The target, a DUF3717 domain-containing protein from an unclassified Duganella: MSERIEVLQLEAWINRLRAAQPPEAAELSEPLQVLAELYGRMIYAGQSAVELADLGEAQRALLRRLAADAPAMGPT

The starting binder, an antibody Fv: VH: EVQLVESGGGLVQPGGSLRLSCATSGYYSSYQSFHWVRQAPGKGLEWVASILPKNDNTNYNQRFKGRFTISLDKSKRTAYLQMNSLRAEDTAVYYCASIFPLLPNYWGQGTLVTVSS VL: DIQMTQSPSSLSASVGDRVTITCRASQSVKKFTNNFLHWYQQKPGKAPKVLISYATNLQSGVPSRFSGSGSGTDFTLTISSLQPEDFATYYCQHDYQPPLTFGQGTKVEIK

The site is largely helical. On the target, Ile14, Leu28, Leu32, Ala36, Tyr39, Ile43 and Tyr44 offer hydrophobic surface, while Glu11, Arg18 and Glu37 bring charge. The antibody meets it mainly through its heavy-chain CDR loops and light-chain CDR1. Numbering is sequential along each chain rather than by an antibody scheme.

Nothing here is measured: both structures and outcomes are computed predictions. Each mutant is built on, and compared with, the best design so far, called the reference.

Q: Which way does predicted affinity move with heavy-chain p.Leu102Ile?

A: Nowhere much, and the reference stays. In CDR3, leucine lies against target Glu11, Ile14 and Tyr39, and its backbone hydrogen-bonds to Arg18. Isoleucine gives up Glu11 and Arg18 but reaches target Ala36, while heavy-chain Pro101 picks up target Ile43. The gains and losses appear to cancel.

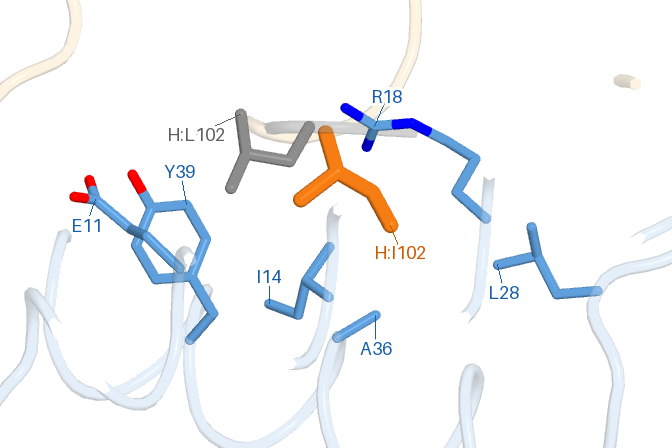
Heavy-chain p.Leu102Ile, old side chain in gray and new in orange, with target residues including Ile14, Arg18, Ala36 and Tyr39 in blue. Only one of the repeated predictions is pictured each time, with dashes for its possible hydrogen bonds; the description keeps to bonds found in a majority of the models.

Q: What's the modelled binding outcome of heavy-chain p.Tyr31Ile + p.Leu102Ile + p.Pro104Gly?

A: A large reduction. In the reference, Tyr31 covers target Glu37, Gly40, Arg41 and Tyr44, while Pro104 has no lasting contact. The mutant cannot be placed reliably, so its contacts are unknown. Losing an aromatic ring and loosening CDR3 with glycine could both contribute.

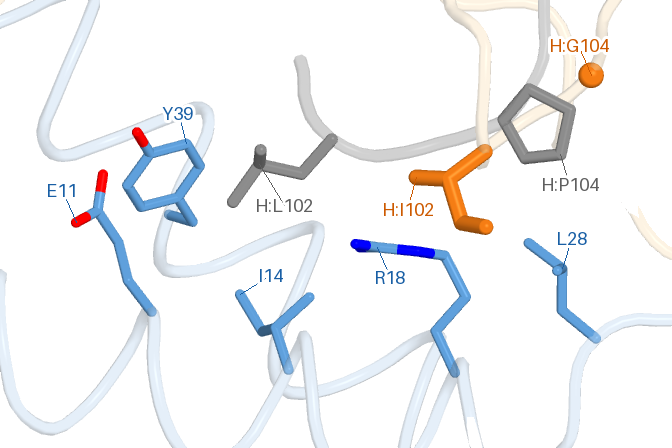
Heavy-chain p.Leu102Ile + p.Pro104Gly, laid onto the reference pose near target Ile14, Arg18, Leu28 and Tyr39.

Q: What's the verdict on heavy-chain p.Tyr31Glu?

A: Unfavourable, with weaker predicted binding. Glutamate at this CDR1 position still meets target Glu37 and Arg41 but loses Gly40 and Tyr44. A broad ring probably suits the flat patch that glycine leaves on a helix, and a new negative charge beside target Glu37 may add to the cost.

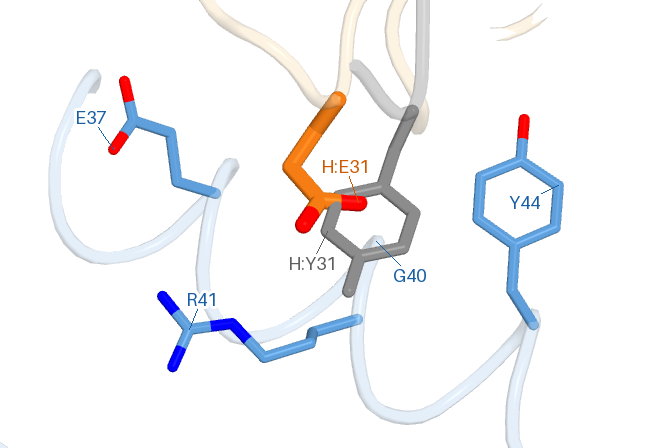
Heavy-chain p.Tyr31Glu with target Glu37, Gly40, Arg41 and Tyr44.

Q: What does heavy-chain p.Leu103Met do to the interaction?

A: It is predicted to tighten it, and this mutant becomes the reference. Methionine keeps the CDR3 leucine's contacts with target Leu28, Leu32 and Ala36, and adds Arg18. Its longer, flexible side chain seems able to reach the arginine while staying on the hydrophobic patch.

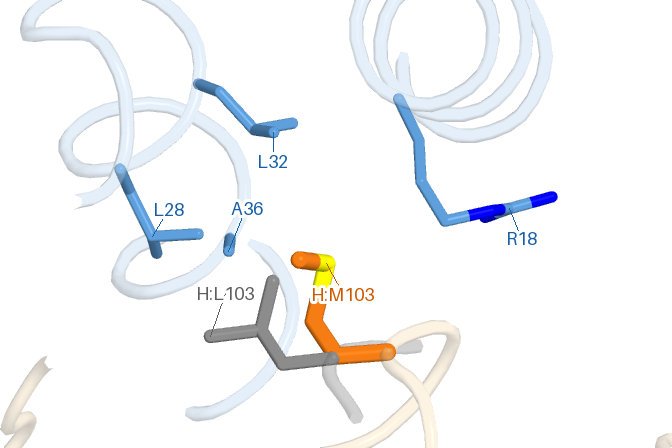
Heavy-chain p.Leu103Met among target Arg18, Leu28, Leu32 and Ala36.

Q: Does heavy-chain p.Pro101Thr impair binding?

A: Yes, predicted binding is badly impaired. The CDR3 proline rests on target Tyr39 and Ile43, whereas threonine retains only Tyr39. Proline also restricts the backbone, so it may hold its neighbours in position.

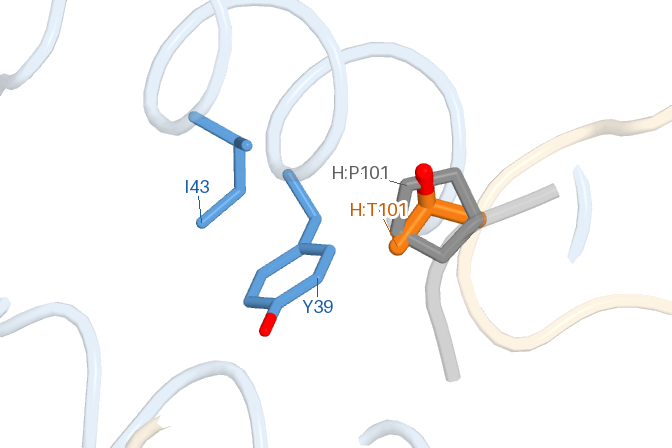
Heavy-chain p.Pro101Thr beside target Tyr39 and Ile43.

Q: How's predicted binding affected by heavy-chain p.Ser33Arg?

A: Very negatively. The CDR1 serine only grazes target Tyr44. Arginine finds no stable partner, and heavy-chain Phe100 loses target Glu37, suggesting that a bulky, charged residue here disturbs the surrounding fit.

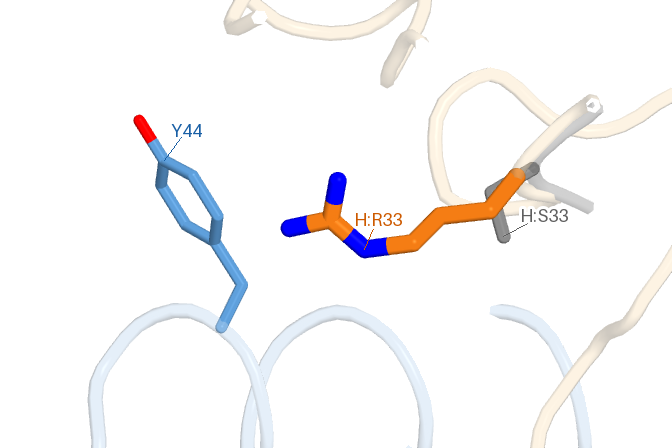
Heavy-chain p.Ser33Arg with target Tyr44.

Q: In which direction does computed affinity move with heavy-chain p.Leu52Val?

A: Steeply downward. Leucine in CDR2 leans on target Tyr44, and valine does not hold that contact. Both are hydrophobic, but valine is a carbon shorter and probably lacks the reach.

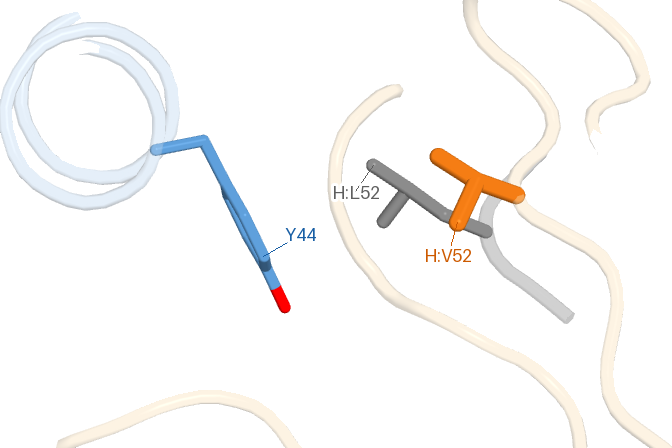
Heavy-chain p.Leu52Val with target Tyr44.

Q: What's the binding outcome of heavy-chain p.Tyr28Phe + p.Tyr31Ile + light-chain p.Phe32Tyr?

A: A large predicted reduction, with no trustworthy placement on the target. Heavy-chain Tyr28 has no regular contact to lose, but the ring of heavy-chain Tyr31 disappears. Light-chain Phe32, nestled against target Val7, Ile43, Gln47 and Ser48, gains a hydroxyl that may be hard to accommodate. The effects cannot be separated.

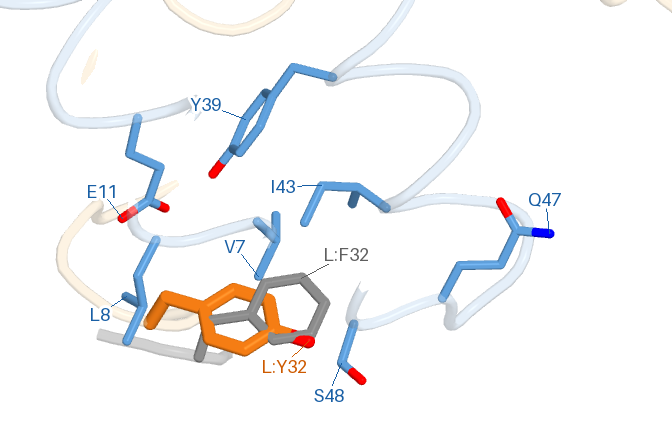
Light-chain p.Phe32Tyr near target Val7, Ile43, Gln47 and Ser48.

Q: What's the verdict on heavy-chain p.Leu52Glu?

A: Strongly unfavourable: modelled binding is much weaker. This position again loses target Tyr44, and light-chain Phe32 loses target Ser48. New contacts from heavy-chain Glu1, Tyr27 and Lys54, to target Ala26, Glu37 and Tyr44 respectively, do not compensate. Together with valine, this suggests a need for both reach and hydrophobicity.

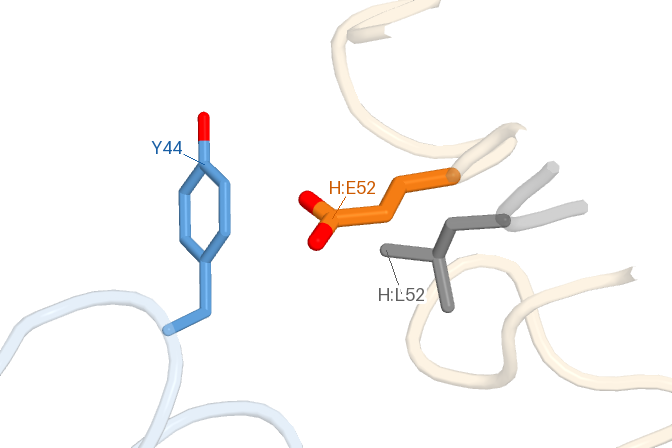
Heavy-chain p.Leu52Glu with target Tyr44.

Q: What does heavy-chain p.Tyr31Gln + p.Leu102Glu + light-chain p.Phe32Tyr do to the interaction?

A: It is expected to loosen it greatly, and the modelled complex is too uncertain to read. Each mutation makes a packing residue more polar. In the reference arrangement, the new glutamate would face target Ile14 and the like-charged Glu11, a plausible penalty that this combination cannot isolate.

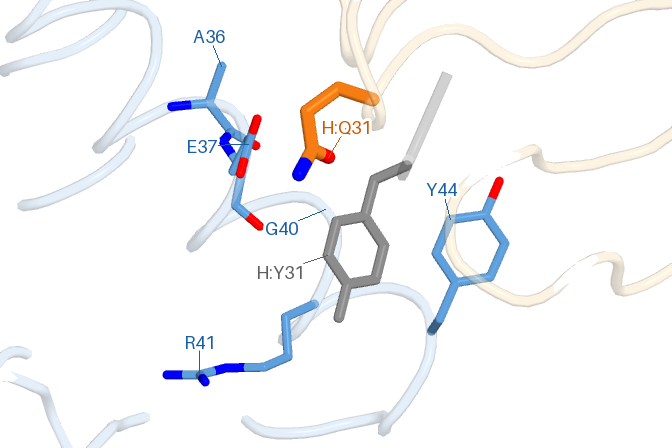
Heavy-chain p.Tyr31Gln, laid onto the reference pose by target Glu37, Gly40, Arg41 and Tyr44.

Q: Does heavy-chain p.Tyr31His + p.Leu52Ile + p.Phe100Leu impair binding?

A: Yes, severely, in the prediction. Histidine keeps target Glu37, Gly40 and Arg41 but misses Tyr44, which isoleucine still touches. Leucine in place of Phe100 keeps target Ala36 and loses Glu37. Shrinking the aromatic residues may thin the packing along this helix, though no single mutation can be blamed.

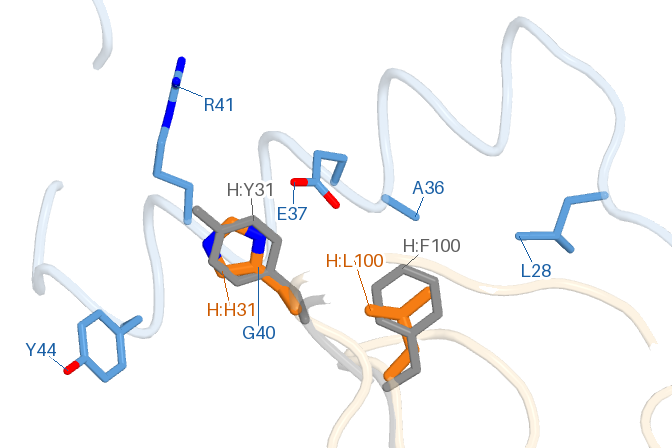
Heavy-chain p.Tyr31His + p.Phe100Leu near target Ala36, Glu37, Gly40, Arg41 and Tyr44.

Q: How's modelled binding affected by light-chain p.Asn34Lys?

A: Negatively, by a wide margin. The CDR1 asparagine hydrogen-bonds to target Glu11, while lysine hardly meets it despite the opposite charge. Heavy-chain Phe100 and Met103 also lose target Glu37 and Ala36, respectively. Lysine is probably too long for this spot.

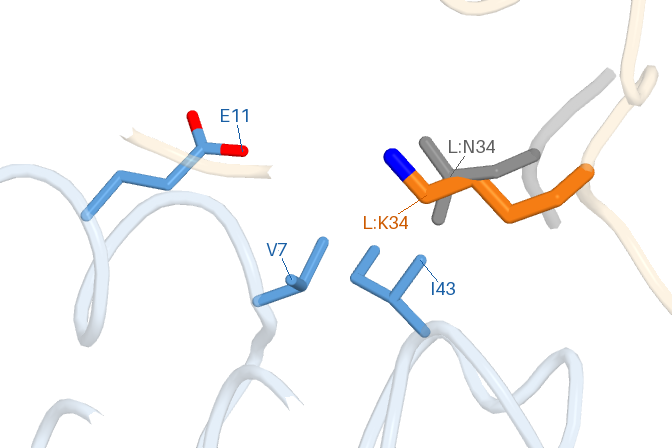
Light-chain p.Asn34Lys, with the old binder laid onto the new pose, near target Val7, Glu11 and Ile43.

Q: Which way does predicted affinity move with light-chain p.Asn34Thr?

A: Upward, and the mutation joins heavy-chain p.Leu103Met in the reference. Threonine preserves the hydrogen bond to target Glu11 and also bonds to Tyr39. A compact hydroxyl, able to donate and accept, seems to serve better here than a charge on a long arm.

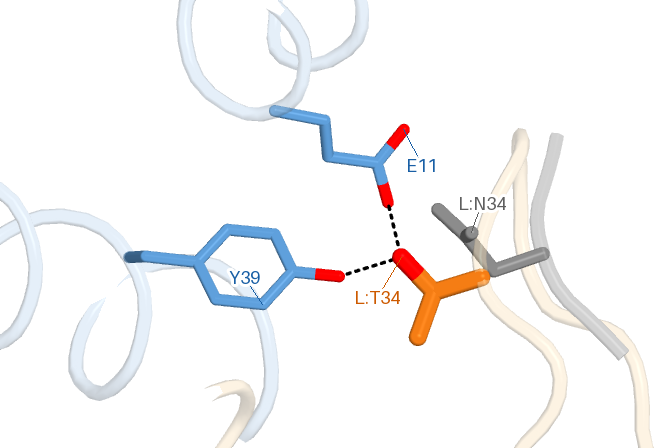
Light-chain p.Asn34Thr beside target Glu11 and Tyr39.

Q: What's the computed binding outcome of heavy-chain p.Tyr27Lys + p.Met103Ile + light-chain p.Phe32Ile?

A: A sharp reduction. On the heavy chain, lysine drops the tyrosine's contact with target Gln33, and isoleucine lacks methionine's contact with Arg18. Light-chain Ile32 keeps target Val7 and Leu8 but trades Ile43 and Ser48 for Glu11, while light-chain Thr33 loses its backbone bond to that glutamate. Any of these losses could matter.

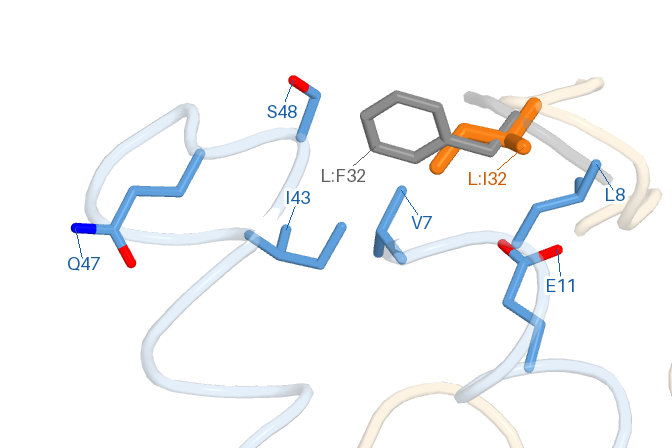
Light-chain p.Phe32Ile among target Val7, Leu8, Glu11, Ile43 and Ser48.

Q: What's the verdict on heavy-chain p.Phe100Tyr?

A: Unfavourable, with far weaker predicted binding. The CDR3 phenylalanine sits against target Ala36 and Glu37. Tyrosine still rests on Ala36 and hydrogen-bonds to the backbone of both, so the contacts alone do not explain the drop. Burying a hydroxyl may cost more than those bonds repay.

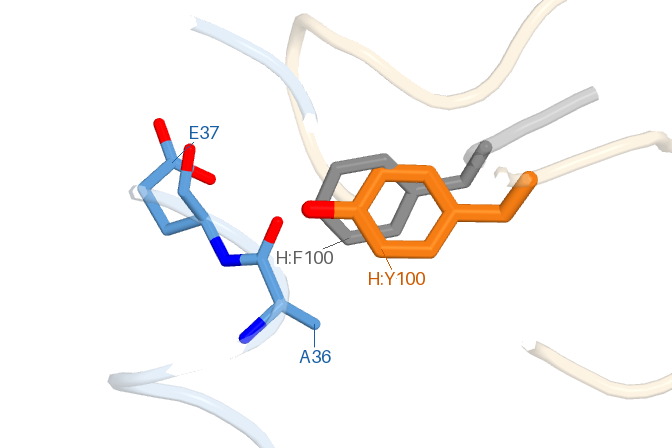
Heavy-chain p.Phe100Tyr beside target Ala36 and Glu37.

Q: What does light-chain p.Lys31Arg do to the interaction?

A: Nothing notable; the modelled interaction holds and the reference keeps lysine. That CDR1 residue brushes target Glu11 and Ile43, while arginine settles against Ile43. The charge is unchanged, and the closer contact apparently adds little.

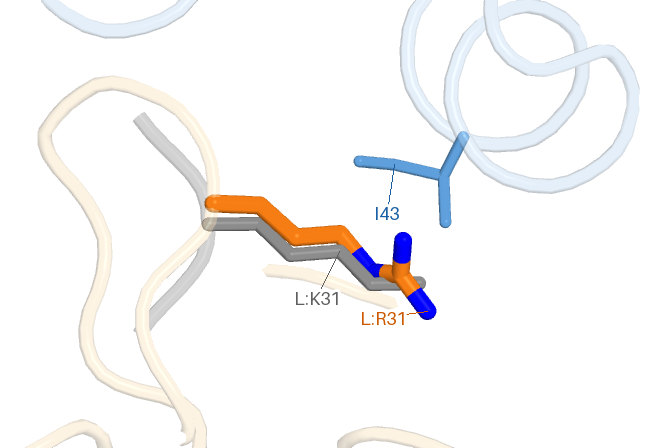
Light-chain p.Lys31Arg beside target Ile43.

Q: Does light-chain p.Asn57Phe impair binding?

A: No; predicted binding is about the same, and the mutation is not kept. The CDR2 asparagine only skims target Arg18, whereas phenylalanine lies against it. Rings can pair well with arginine, but an added contact need not bring a net gain.

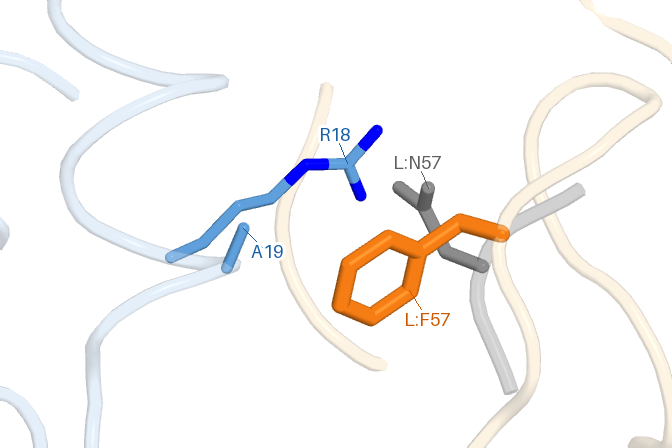
Light-chain p.Asn57Phe near target Arg18 and Ala19.

Q: How's predicted binding affected by heavy-chain p.Pro53Thr + p.Asn57Asp + light-chain p.Thr33Gly?

A: Positively, and all three enter the reference. In heavy-chain CDR2, position 53 has no steady contact before or after, but Asp57 and nearby Asn55 gain hydrogen bonds to target Tyr44. Heavy-chain Ser30 also bonds to target Glu37, while heavy-chain Met103 loses target Ala36. Light-chain Gly33 gives up target Leu8 and the side-chain bond to Glu11, yet keeps the backbone bond. The new polar contacts may outweigh the losses, though the credit belongs to the set.

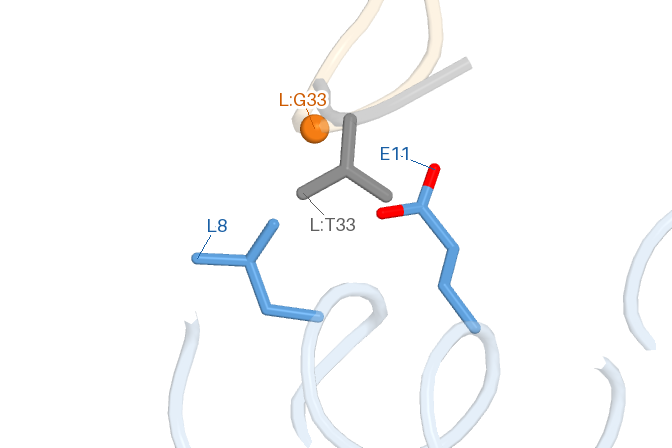
Light-chain p.Thr33Gly with target Leu8 and Glu11.

The best design overall: VH: EVQLVESGGGLVQPGGSLRLSCATSGYYSSYQSFHWVRQAPGKGLEWVASILTKNDDTNYNQRFKGRFTISLDKSKRTAYLQMNSLRAEDTAVYYCASIFPLMPNYWGQGTLVTVSS VL: DIQMTQSPSSLSASVGDRVTITCRASQSVKKFGTNFLHWYQQKPGKAPKVLISYATNLQSGVPSRFSGSGSGTDFTLTISSLQPEDFATYYCQHDYQPPLTFGQGTKVEIK

It carries heavy-chain p.Pro53Thr + p.Asn57Asp + p.Leu103Met and light-chain p.Thr33Gly + p.Asn34Thr. Its predicted binding is far better than that of the starting binder, and its interface is modelled with confidence.

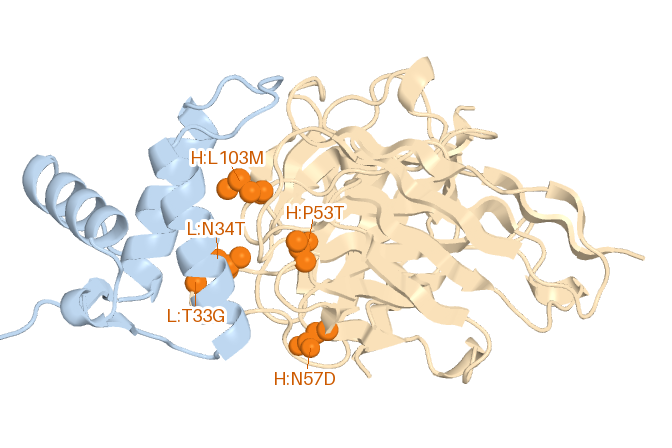
The final complex, with the target pale blue, the binder pale orange and side chains that differ from the start as orange spheres.

Against this target, the predictions favour a hydrophobic heavy-chain CDR3: Phe100 on target Ala36 and Glu37, a rigid Pro101 on target Tyr39, leucine or isoleucine at 102 on target Ile14, and a flexible Met103 spanning target Arg18, Leu28 and Leu32. Around target Tyr44, they favour the broad ring of heavy-chain Tyr31 and the nonpolar reach of heavy-chain Leu52, possibly helped by hydrogen bonds from heavy-chain Asn55 and Asp57.

On the light chain, the favoured arrangement keeps Phe32 against target Val7 and Ile43, although that ring is changed only in combinations. Target Glu11 is met by the backbone of light-chain residue 33 and a short polar side chain at 34. Threonine does best there, even though its bond to target Tyr39 is absent from the final model.

The predictions argue against long, positive side chains at heavy-chain 33 and light-chain 34, glutamate at heavy-chain 31 or 52, and valine at heavy-chain 52. They also disfavour the hydroxyl-bearing replacements of heavy-chain Phe100 and Pro101. An opposite charge or an extra hydrogen bond appears to help only when the side chain also fits.